# An antibody against a charged edge of an Mth938-like domain

How can a binder grip a surface where acids, bases and hydrocarbon lie side by side? That was the problem posed by this site on an Mth938-like domain-containing protein. Charged groups give up water reluctantly without a partner, while nonpolar side chains favor burial. No affinity was measured in this work; every structure and binding outcome was a prediction.

The target: MIDSYSFGRIVIDGKTYTSDVIIYPDNVNDCWWRKSGHLLQNEDLTDVIQYNPEVLIVGTGDNGLMKVPNDTKQFLESKGIELISEETRKACDIYNKLKGRRKVVAAFHLTC

The starting antibody Fv: VH: QVQLQQSDAELVKPGASVKISCKASGYTFSNQPMHWAKQKPEQGLEWIGYIKPSNGDTKYNEKFKGKATLTADKSSSTAYMQLNSLTSEDSAVYFCKRGLLAHWGQGTTLTVSS VL: DIQMTQSPASLSVSVGETVTITCRASENIDDLLAWYQQKQGKSPQLLVYAADYLKDGVPSRFSGSGSGTQYSLKINSLQSEDFGSYYCQHSEKYPLTFGGGTRLEIK

Predicted starting complex, target first:
Amino acid sequence: MIDSYSFGRIVIDGKTYTSDVIIYPDNVNDCWWRKSGHLLQNEDLTDVIQYNPEVLIVGTGDNGLMKVPNDTKQFLESKGIELISEETRKACDIYNKLKGRRKVVAAFHLTC
Amino acid sequence: QVQLQQSDAELVKPGASVKISCKASGYTFSNQPMHWAKQKPEQGLEWIGYIKPSNGDTKYNEKFKGKATLTADKSSSTAYMQLNSLTSEDSAVYFCKRGLLAHWGQGTTLTVSS
Amino acid sequence: DIQMTQSPASLSVSVGETVTITCRASENIDDLLAWYQQKQGKSPQLLVYAADYLKDGVPSRFSGSGSGTQYSLKINSLQSEDFGSYYCQHSEKYPLTFGGGTRLEIK
Repeated sequence: MIDSYSFGRIVIDGKTYTSDVIIYPDNVNDCWWRKSGHLLQNEDLTDVIQYNPEVLIVGTGDNGLMKVPNDTKQFLESKGIELISEETRKACDIYNKLKGRRKVVAAFHLTC
Repeated sequence: QVQLQQSDAELVKPGASVKISCKASGYTFSNQPMHWAKQKPEQGLEWIGYIKPSNGDTKYNEKFKGKATLTADKSSSTAYMQLNSLTSEDSAVYFCKRGLLAHWGQGTTLTVSS
Repeated sequence: DIQMTQSPASLSVSVGETVTITCRASENIDDLLAWYQQKQGKSPQLLVYAADYLKDGVPSRFSGSGSGTQYSLKINSLQSEDFGSYYCQHSEKYPLTFGGGTRLEIK
């Protein structure tokens, strides 16, 4: 359960995180790093692909400035992973609605 | 690109069985549940059930238990729905559908006529 | 089973008008509601998921709203390509029931 989100800060199950995160059903990767800070590439999602969720929810930052290129979208689609991409505040809301009902992973950029 | 290609329309006699197919392409078939729905002409949609191709798990609308049997063949990326003991009430268009963000097959028209 | 009551059953409107279609669930569905559009002779197409999130590629004149047991689909500035049938469906629990549908006809 995501308890709160603001620029650069997210609280998940009572724990505070200040770096970008990947949220799995039973753990949080709190040191998620991307090769390009505002571009989500296939290589940034290797562990997500291996986990093989039904749905990947991407939070693109507080102002939605992280780009999800078409190749990344097509790659996820080819793996049978449905992509939902929104500004991180909206992505948090969708995550809370879908968790526990689908096999969901969330990858959130917390800043701009 | 994701596609769900369903089998051709069927004209069958009452009491027969039919097996409708839904062939998936453009994605890893086993990674998403496949749902089925029934639509009678000029009428609403009814959810029949789903199958998870990864492990064969199914869930049925109680209304269709005994009428419909859902299977999947991972090697051919094809989901199947068998309908038994057909009556005129089974005449409808049947759809397969994948995922939350919904890709639908084109529909298979079943006509049960004597 | 959760019953979905959709209204109106049919509606005749002119291009450019604003339309609202409603769905009422017999119990709380926690915003787990989708809206589909189906044109004559075609498969349904997803418009809205999770009550108020537009599927990519759906025109912004469509919007979903509601919570709990009451949900709406709004179409602003209706276009000629918007006629057809509209259905809600919940995904709170099995069976995943649909509303009865709304046939939208152009006057």

Heavy-chain residues carry the prefix H:, light-chain residues L:, and unprefixed residues belong to the target. Numbering is sequential along each chain.

At the start, CDR-H1 lay along Ser78 to Gly80, and CDR-H3 met the strand carrying Glu82 and Ile84. The light chain faced the helix bearing Lys90, Asp93, Ile94 and Lys97, and the loop beyond it with Arg101 and Arg102. Each round edited the running best and was compared with it.

## The heavy-chain loops

Round 1 tried H:Leu100Tyr, and computed binding went up. This CDR-H3 leucine had hydrogen-bonded to Glu82 through its backbone and rested against Leu98 and Arg102. Tyrosine kept all that and also reached Ile84. A broad ring plausibly suited this mix of hydrocarbon and arginine, and the variant became the running best.

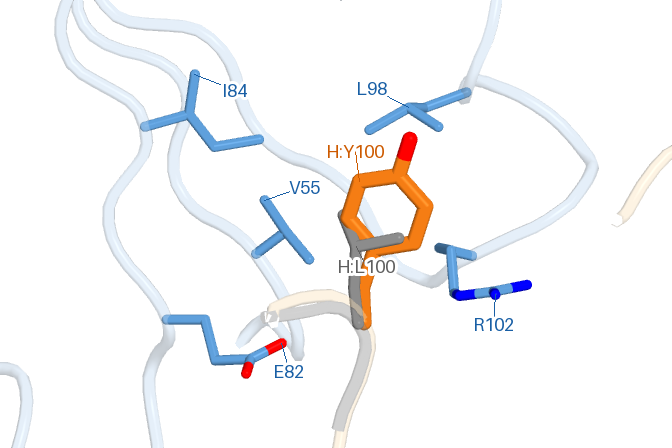
H:Leu100Tyr with Glu82, Ile84, Leu98 and Arg102, showing the old side chain in gray, the new in orange and target residues in blue. Throughout, dashed lines are the polar contacts of just the one model drawn; the text goes by what most predictions agree on, which may be fewer bonds.

Round 2 combined H:Tyr27Ala with H:Arg98Tyr, and the prediction hardly moved. In CDR-H1, the ring's packing against Gly80 dwindled to a graze. In CDR-H3, the salt bridge to Glu82 disappeared, and H:Pro33 also lost its packing against Glu54. The contacts did not explain why these losses cost so little. Neither edit was kept.

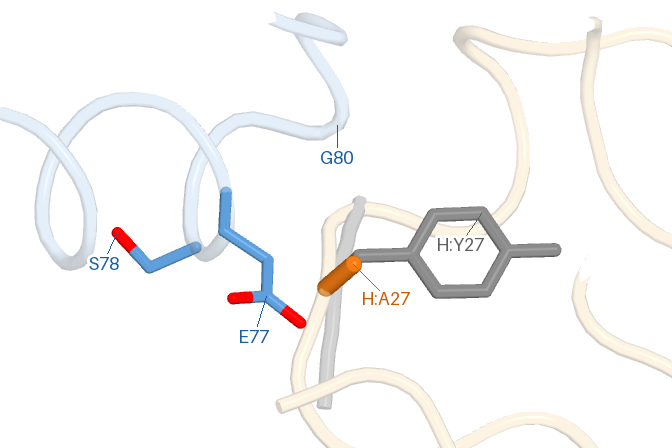
H:Tyr27Ala near Glu77, Ser78 and Gly80.

With H:Asn31Tyr and H:Gln32Thr in round 3, the design came out far behind in the prediction. The asparagine had hydrogen-bonded to Asn52, and the glutamine to the backbone of Glu54 and Gly80. The variant could not be placed reliably on the target. Amides can both donate and accept hydrogen bonds, and these CDR-H1 replacements may have lacked the right reach or geometry.

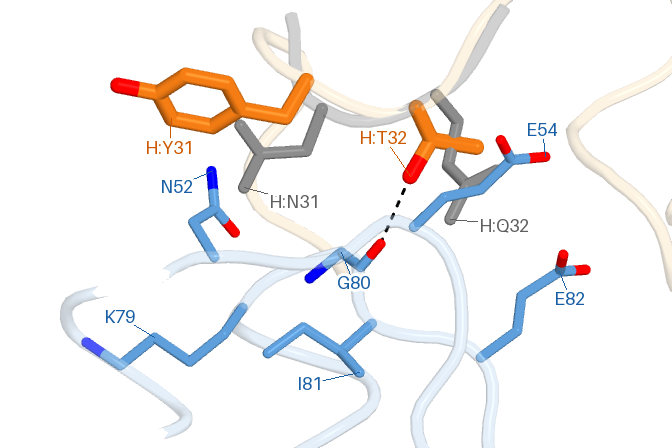
H:Asn31Tyr and H:Gln32Thr with Asn52, Glu54, Gly80 and Glu82.

Round 4 paired H:Thr28Tyr with H:Gly99Val, and the predicted effect was strongly negative. The threonine had hydrogen-bonded to the backbone of Ser78 and leaned on Lys79, while the glycine only brushed Glu82. No trustworthy binding arrangement emerged. Both edits added bulk close to the target, so crowding at either position was a possible cause.

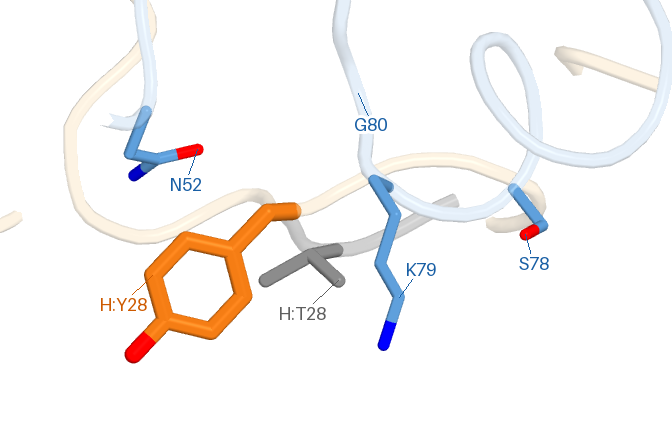
H:Thr28Tyr near Ser78, Lys79 and Gly80, with the variant laid onto the earlier design's pose.

## Around the target's basic residues

Round 5 introduced L:Ser91Asp and L:Glu92Tyr in CDR-L3, and the pair came out ahead in the prediction. Serine had scarcely reached the arginines, whereas aspartate formed a salt bridge with Arg102. Next door, the salt bridge to Arg101 gave way to tyrosine packing and a backbone hydrogen bond. Engaging both arginines may have helped, though the edits could not be credited separately. Both joined the running best.

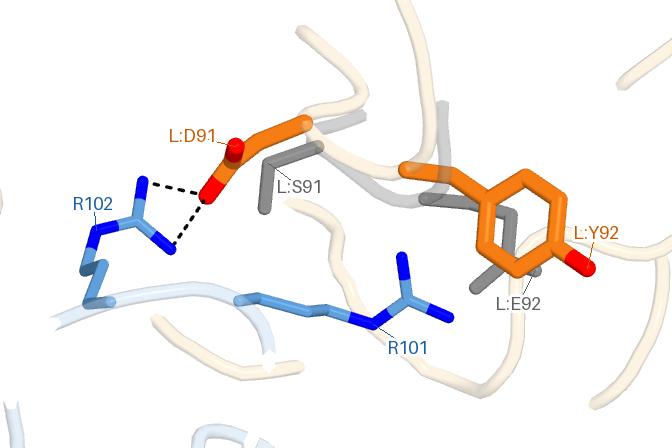
L:Ser91Asp and L:Glu92Tyr with Arg101 and Arg102.

Computed binding went down in round 6, which made H:Pro33Leu and L:Tyr92Leu. Like the proline before it, H:Leu33 only skimmed Glu54, while L:Leu92 lost the packing and backbone hydrogen bond to Arg101. Either that loss or a less constrained CDR-H1 could have been responsible. The pair was dropped.

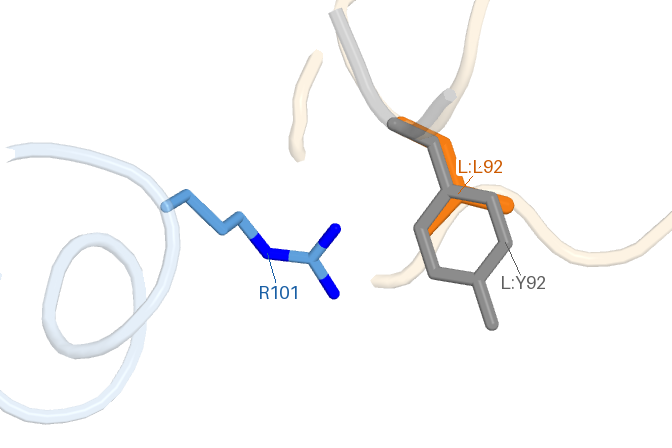
L:Tyr92Leu beside Arg101.

Round 7 made H:Asn31Leu and H:Tyr100Thr, and computed binding fell steeply. The asparagine had hydrogen-bonded to Asn52 and the backbone of Pro53, Lys79 and Gly80, which a leucine side chain cannot do. Threonine was probably too short to span Ile84, Leu98 and Arg102 as tyrosine had. The modelled complex was too uncertain to read, and blame could not be divided.

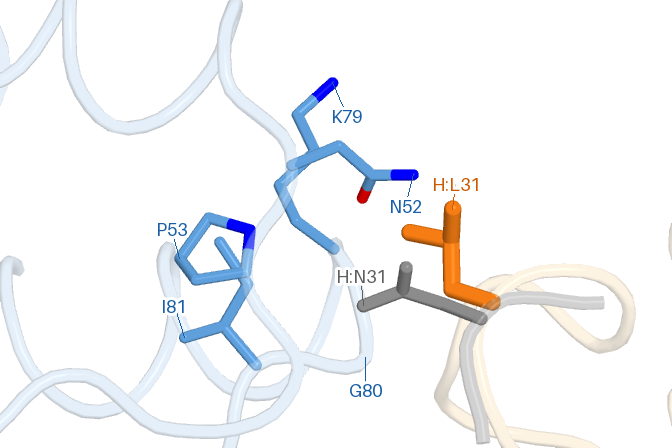
H:Asn31Leu with Asn52, Pro53, Lys79 and Gly80.

L:Asp31Glu, in round 8, left computed binding essentially unchanged. Both acids lay against Lys97 and formed a salt bridge with it from CDR-L1. The flexible lysine presumably accommodated the extra methylene. Aspartate stayed.

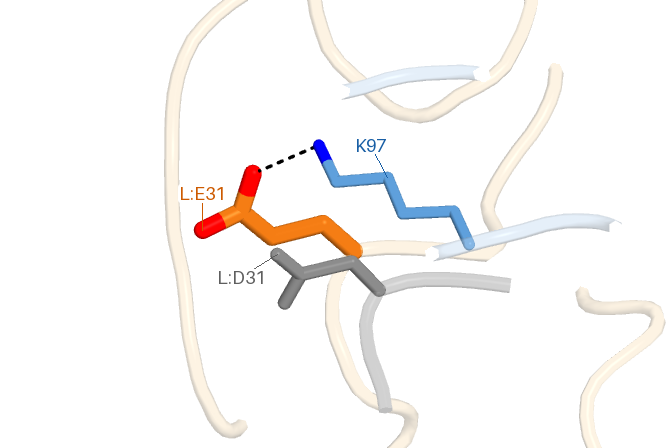
L:Asp31Glu beside Lys97.

Round 9 tested L:Tyr92Leu alone, and it came out level in the prediction. The ring's packing against Arg101 was lost, but the backbone hydrogen bond survived, and L:Asp91 gained its own backbone bond to that arginine. The ring therefore seemed dispensable, which pointed to H:Pro33Leu, alone or in combination, as the trouble in round 6. Tyrosine remained in the running best.

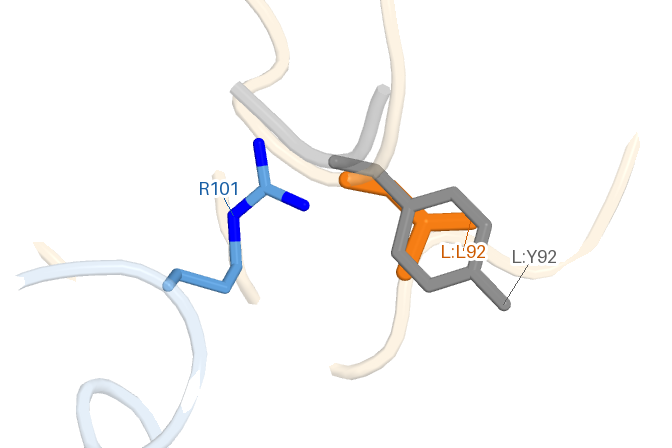
L:Tyr92Leu beside Arg101.

## The strand and its neighbors

In round 10, L:Tyr49Asp had a large negative effect on predicted binding. This framework tyrosine, just before CDR-L2, had covered Ile84, and without it no dependable placement was found. Aspartate removed a broad nonpolar face and probably put a charge against hydrocarbon, a costly exchange.

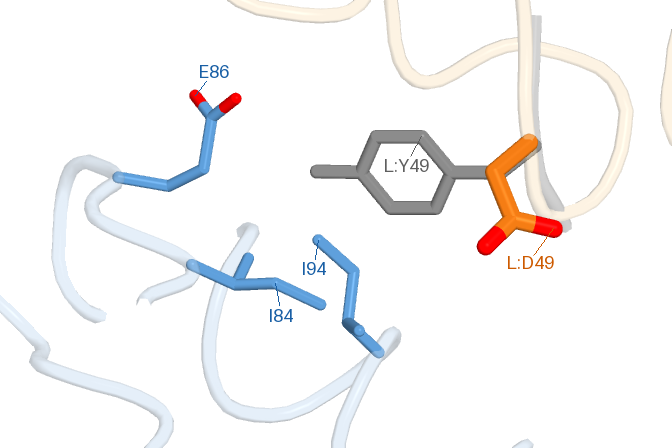
L:Tyr49Asp with Ile84, Glu86 and Ile94.

Round 11 brought H:Ala102Gly and L:Leu96Tyr, and the predicted effect was positive. Alanine had only grazed Glu82, but glycine hydrogen-bonded to it through its backbone, perhaps because losing the methyl let CDR-H3 settle differently. H:Arg98 gained a salt bridge to Glu77, while H:Tyr100 lost contact with Ile84. Neither residue at L:96, in CDR-L3, touched the target steadily, so any contribution there was presumably indirect. Both edits were carried forward, their separate effects unknown.

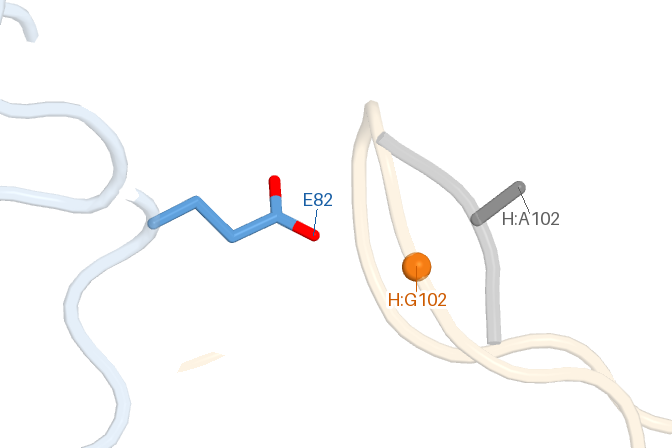
H:Ala102Gly beside Glu82.

Round 12 tried L:Tyr49Phe, with no appreciable change in computed binding. Either ring sat against Ile84 and Ile94. Taken with round 10, this suggested that the nonpolar ring mattered and the hydroxyl did not. The running best kept its tyrosine.

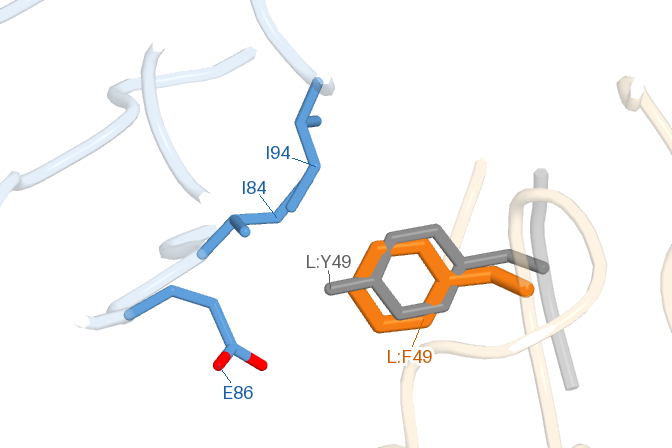
L:Tyr49Phe with Ile84, Glu86 and Ile94.

## Across the interface

H:Gly26Ser and H:Pro33Lys, in round 13, had a neutral predicted effect. Lysine formed a salt bridge with Glu54, while serine lost glycine's faint contact with Glu77 and Ser78. H:Val2 and L:Ala50 gained backbone hydrogen bonds, but H:Tyr27 left Gly80, H:Thr28 lost its backbone pairing with Ser78, and H:Asn31 switched to the backbone of Asn52. Gains and losses may have cancelled, and neither edit was adopted.

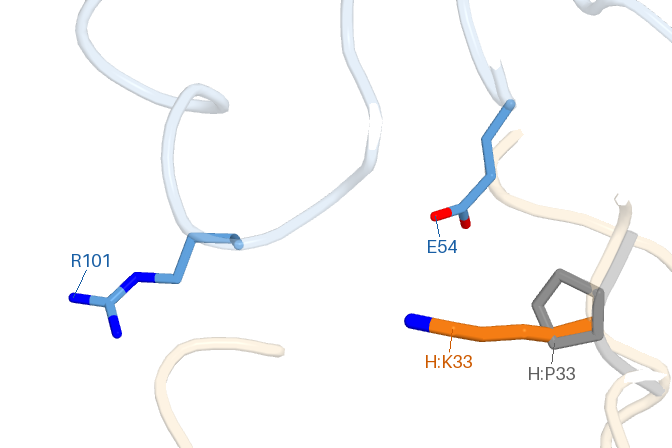
H:Pro33Lys with Glu54 and Arg101.

Round 14 combined H:Leu101Phe with L:Tyr92Asn, and the variant came out well behind in the prediction. Phenylalanine kept leucine's backbone bond to Glu82 and its contacts with Glu82 and Ile84. Asparagine hydrogen-bonded to Arg101 in place of tyrosine's packing and backbone bond, and contacts even appeared elsewhere, including a salt bridge from L:Asp30 to Arg101. These changes did not account for so large a drop, though a strained fit of the larger ring was conceivable.

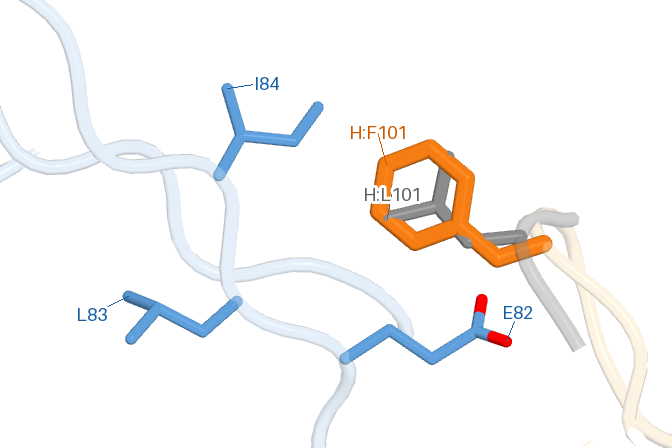
H:Leu101Phe against Glu82, Leu83 and Ile84.

Round 15 made H:Pro33Asp and H:Tyr100Leu, and computed binding went down sharply. Aspartate put a negative charge close to Glu54, while leucine kept Glu82 and Leu98 but lost Arg102. Packing also thinned at H:Leu101 and L:Leu32, and H:Gln32 traded its packing against Glu54 for Gly80. Charge repulsion and the reversal of round 1 probably both contributed. The pair was discarded.

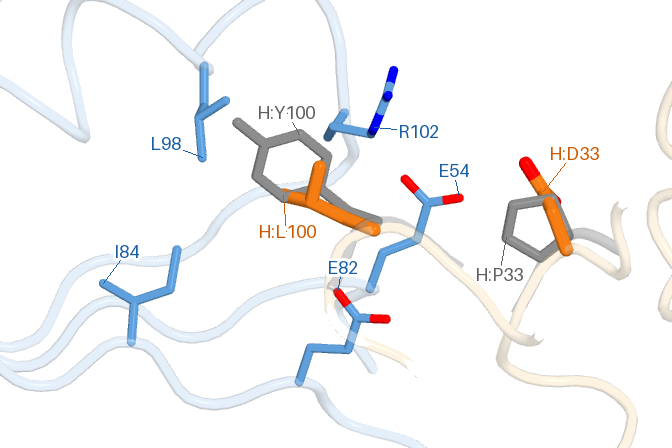
H:Pro33Asp and H:Tyr100Leu with Glu54, Glu82, Leu98 and Arg102.

## What the target asked of a binder

The best design overall came from round 11 and carried H:Leu100Tyr, H:Ala102Gly, L:Ser91Asp, L:Glu92Tyr and L:Leu96Tyr. It came out far ahead of the start in the prediction, with a confidently modelled interface.

Its sequence: VH: QVQLQQSDAELVKPGASVKISCKASGYTFSNQPMHWAKQKPEQGLEWIGYIKPSNGDTKYNEKFKGKATLTADKSSSTAYMQLNSLTSEDSAVYFCKRGYLGHWGQGTTLTVSS VL: DIQMTQSPASLSVSVGETVTITCRASENIDDLLAWYQQKQGKSPQLLVYAADYLKDGVPSRFSGSGSGTQYSLKINSLQSEDFGSYYCQHDYKYPYTFGGGTRLEIK

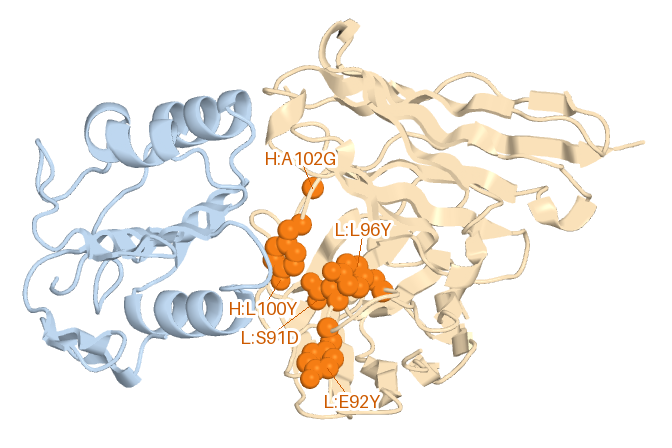
The final complex, with the target in pale blue, the binder in pale orange and side chains that differ from the start as orange spheres.

The predictions favored a CDR-H3 that offered its backbone to Glu82, with tyrosine at H:100 against Leu98 and Arg102, leucine at H:101 and glycine at H:102. They favored an aromatic ring at L:49 over Ile84 and Ile94, and acids at L:31 and L:91 facing Lys97 and Arg102. L:Tyr53 stayed against Lys90, Asp93 and Ile94 but was never varied. At L:92, tyrosine and leucine served about equally beside Arg101.

In CDR-H1, the predictions favored retaining the polar H:Thr28, H:Asn31 and H:Gln32, which hydrogen-bonded to exposed target backbone, although these were only ever changed in paired edits. The clearest thing to avoid was an acid at L:49. Paired edits also cautioned against an acid or leucine at H:33 near Glu54, a smaller residue at H:100, and extra bulk at H:28, H:99 or H:101.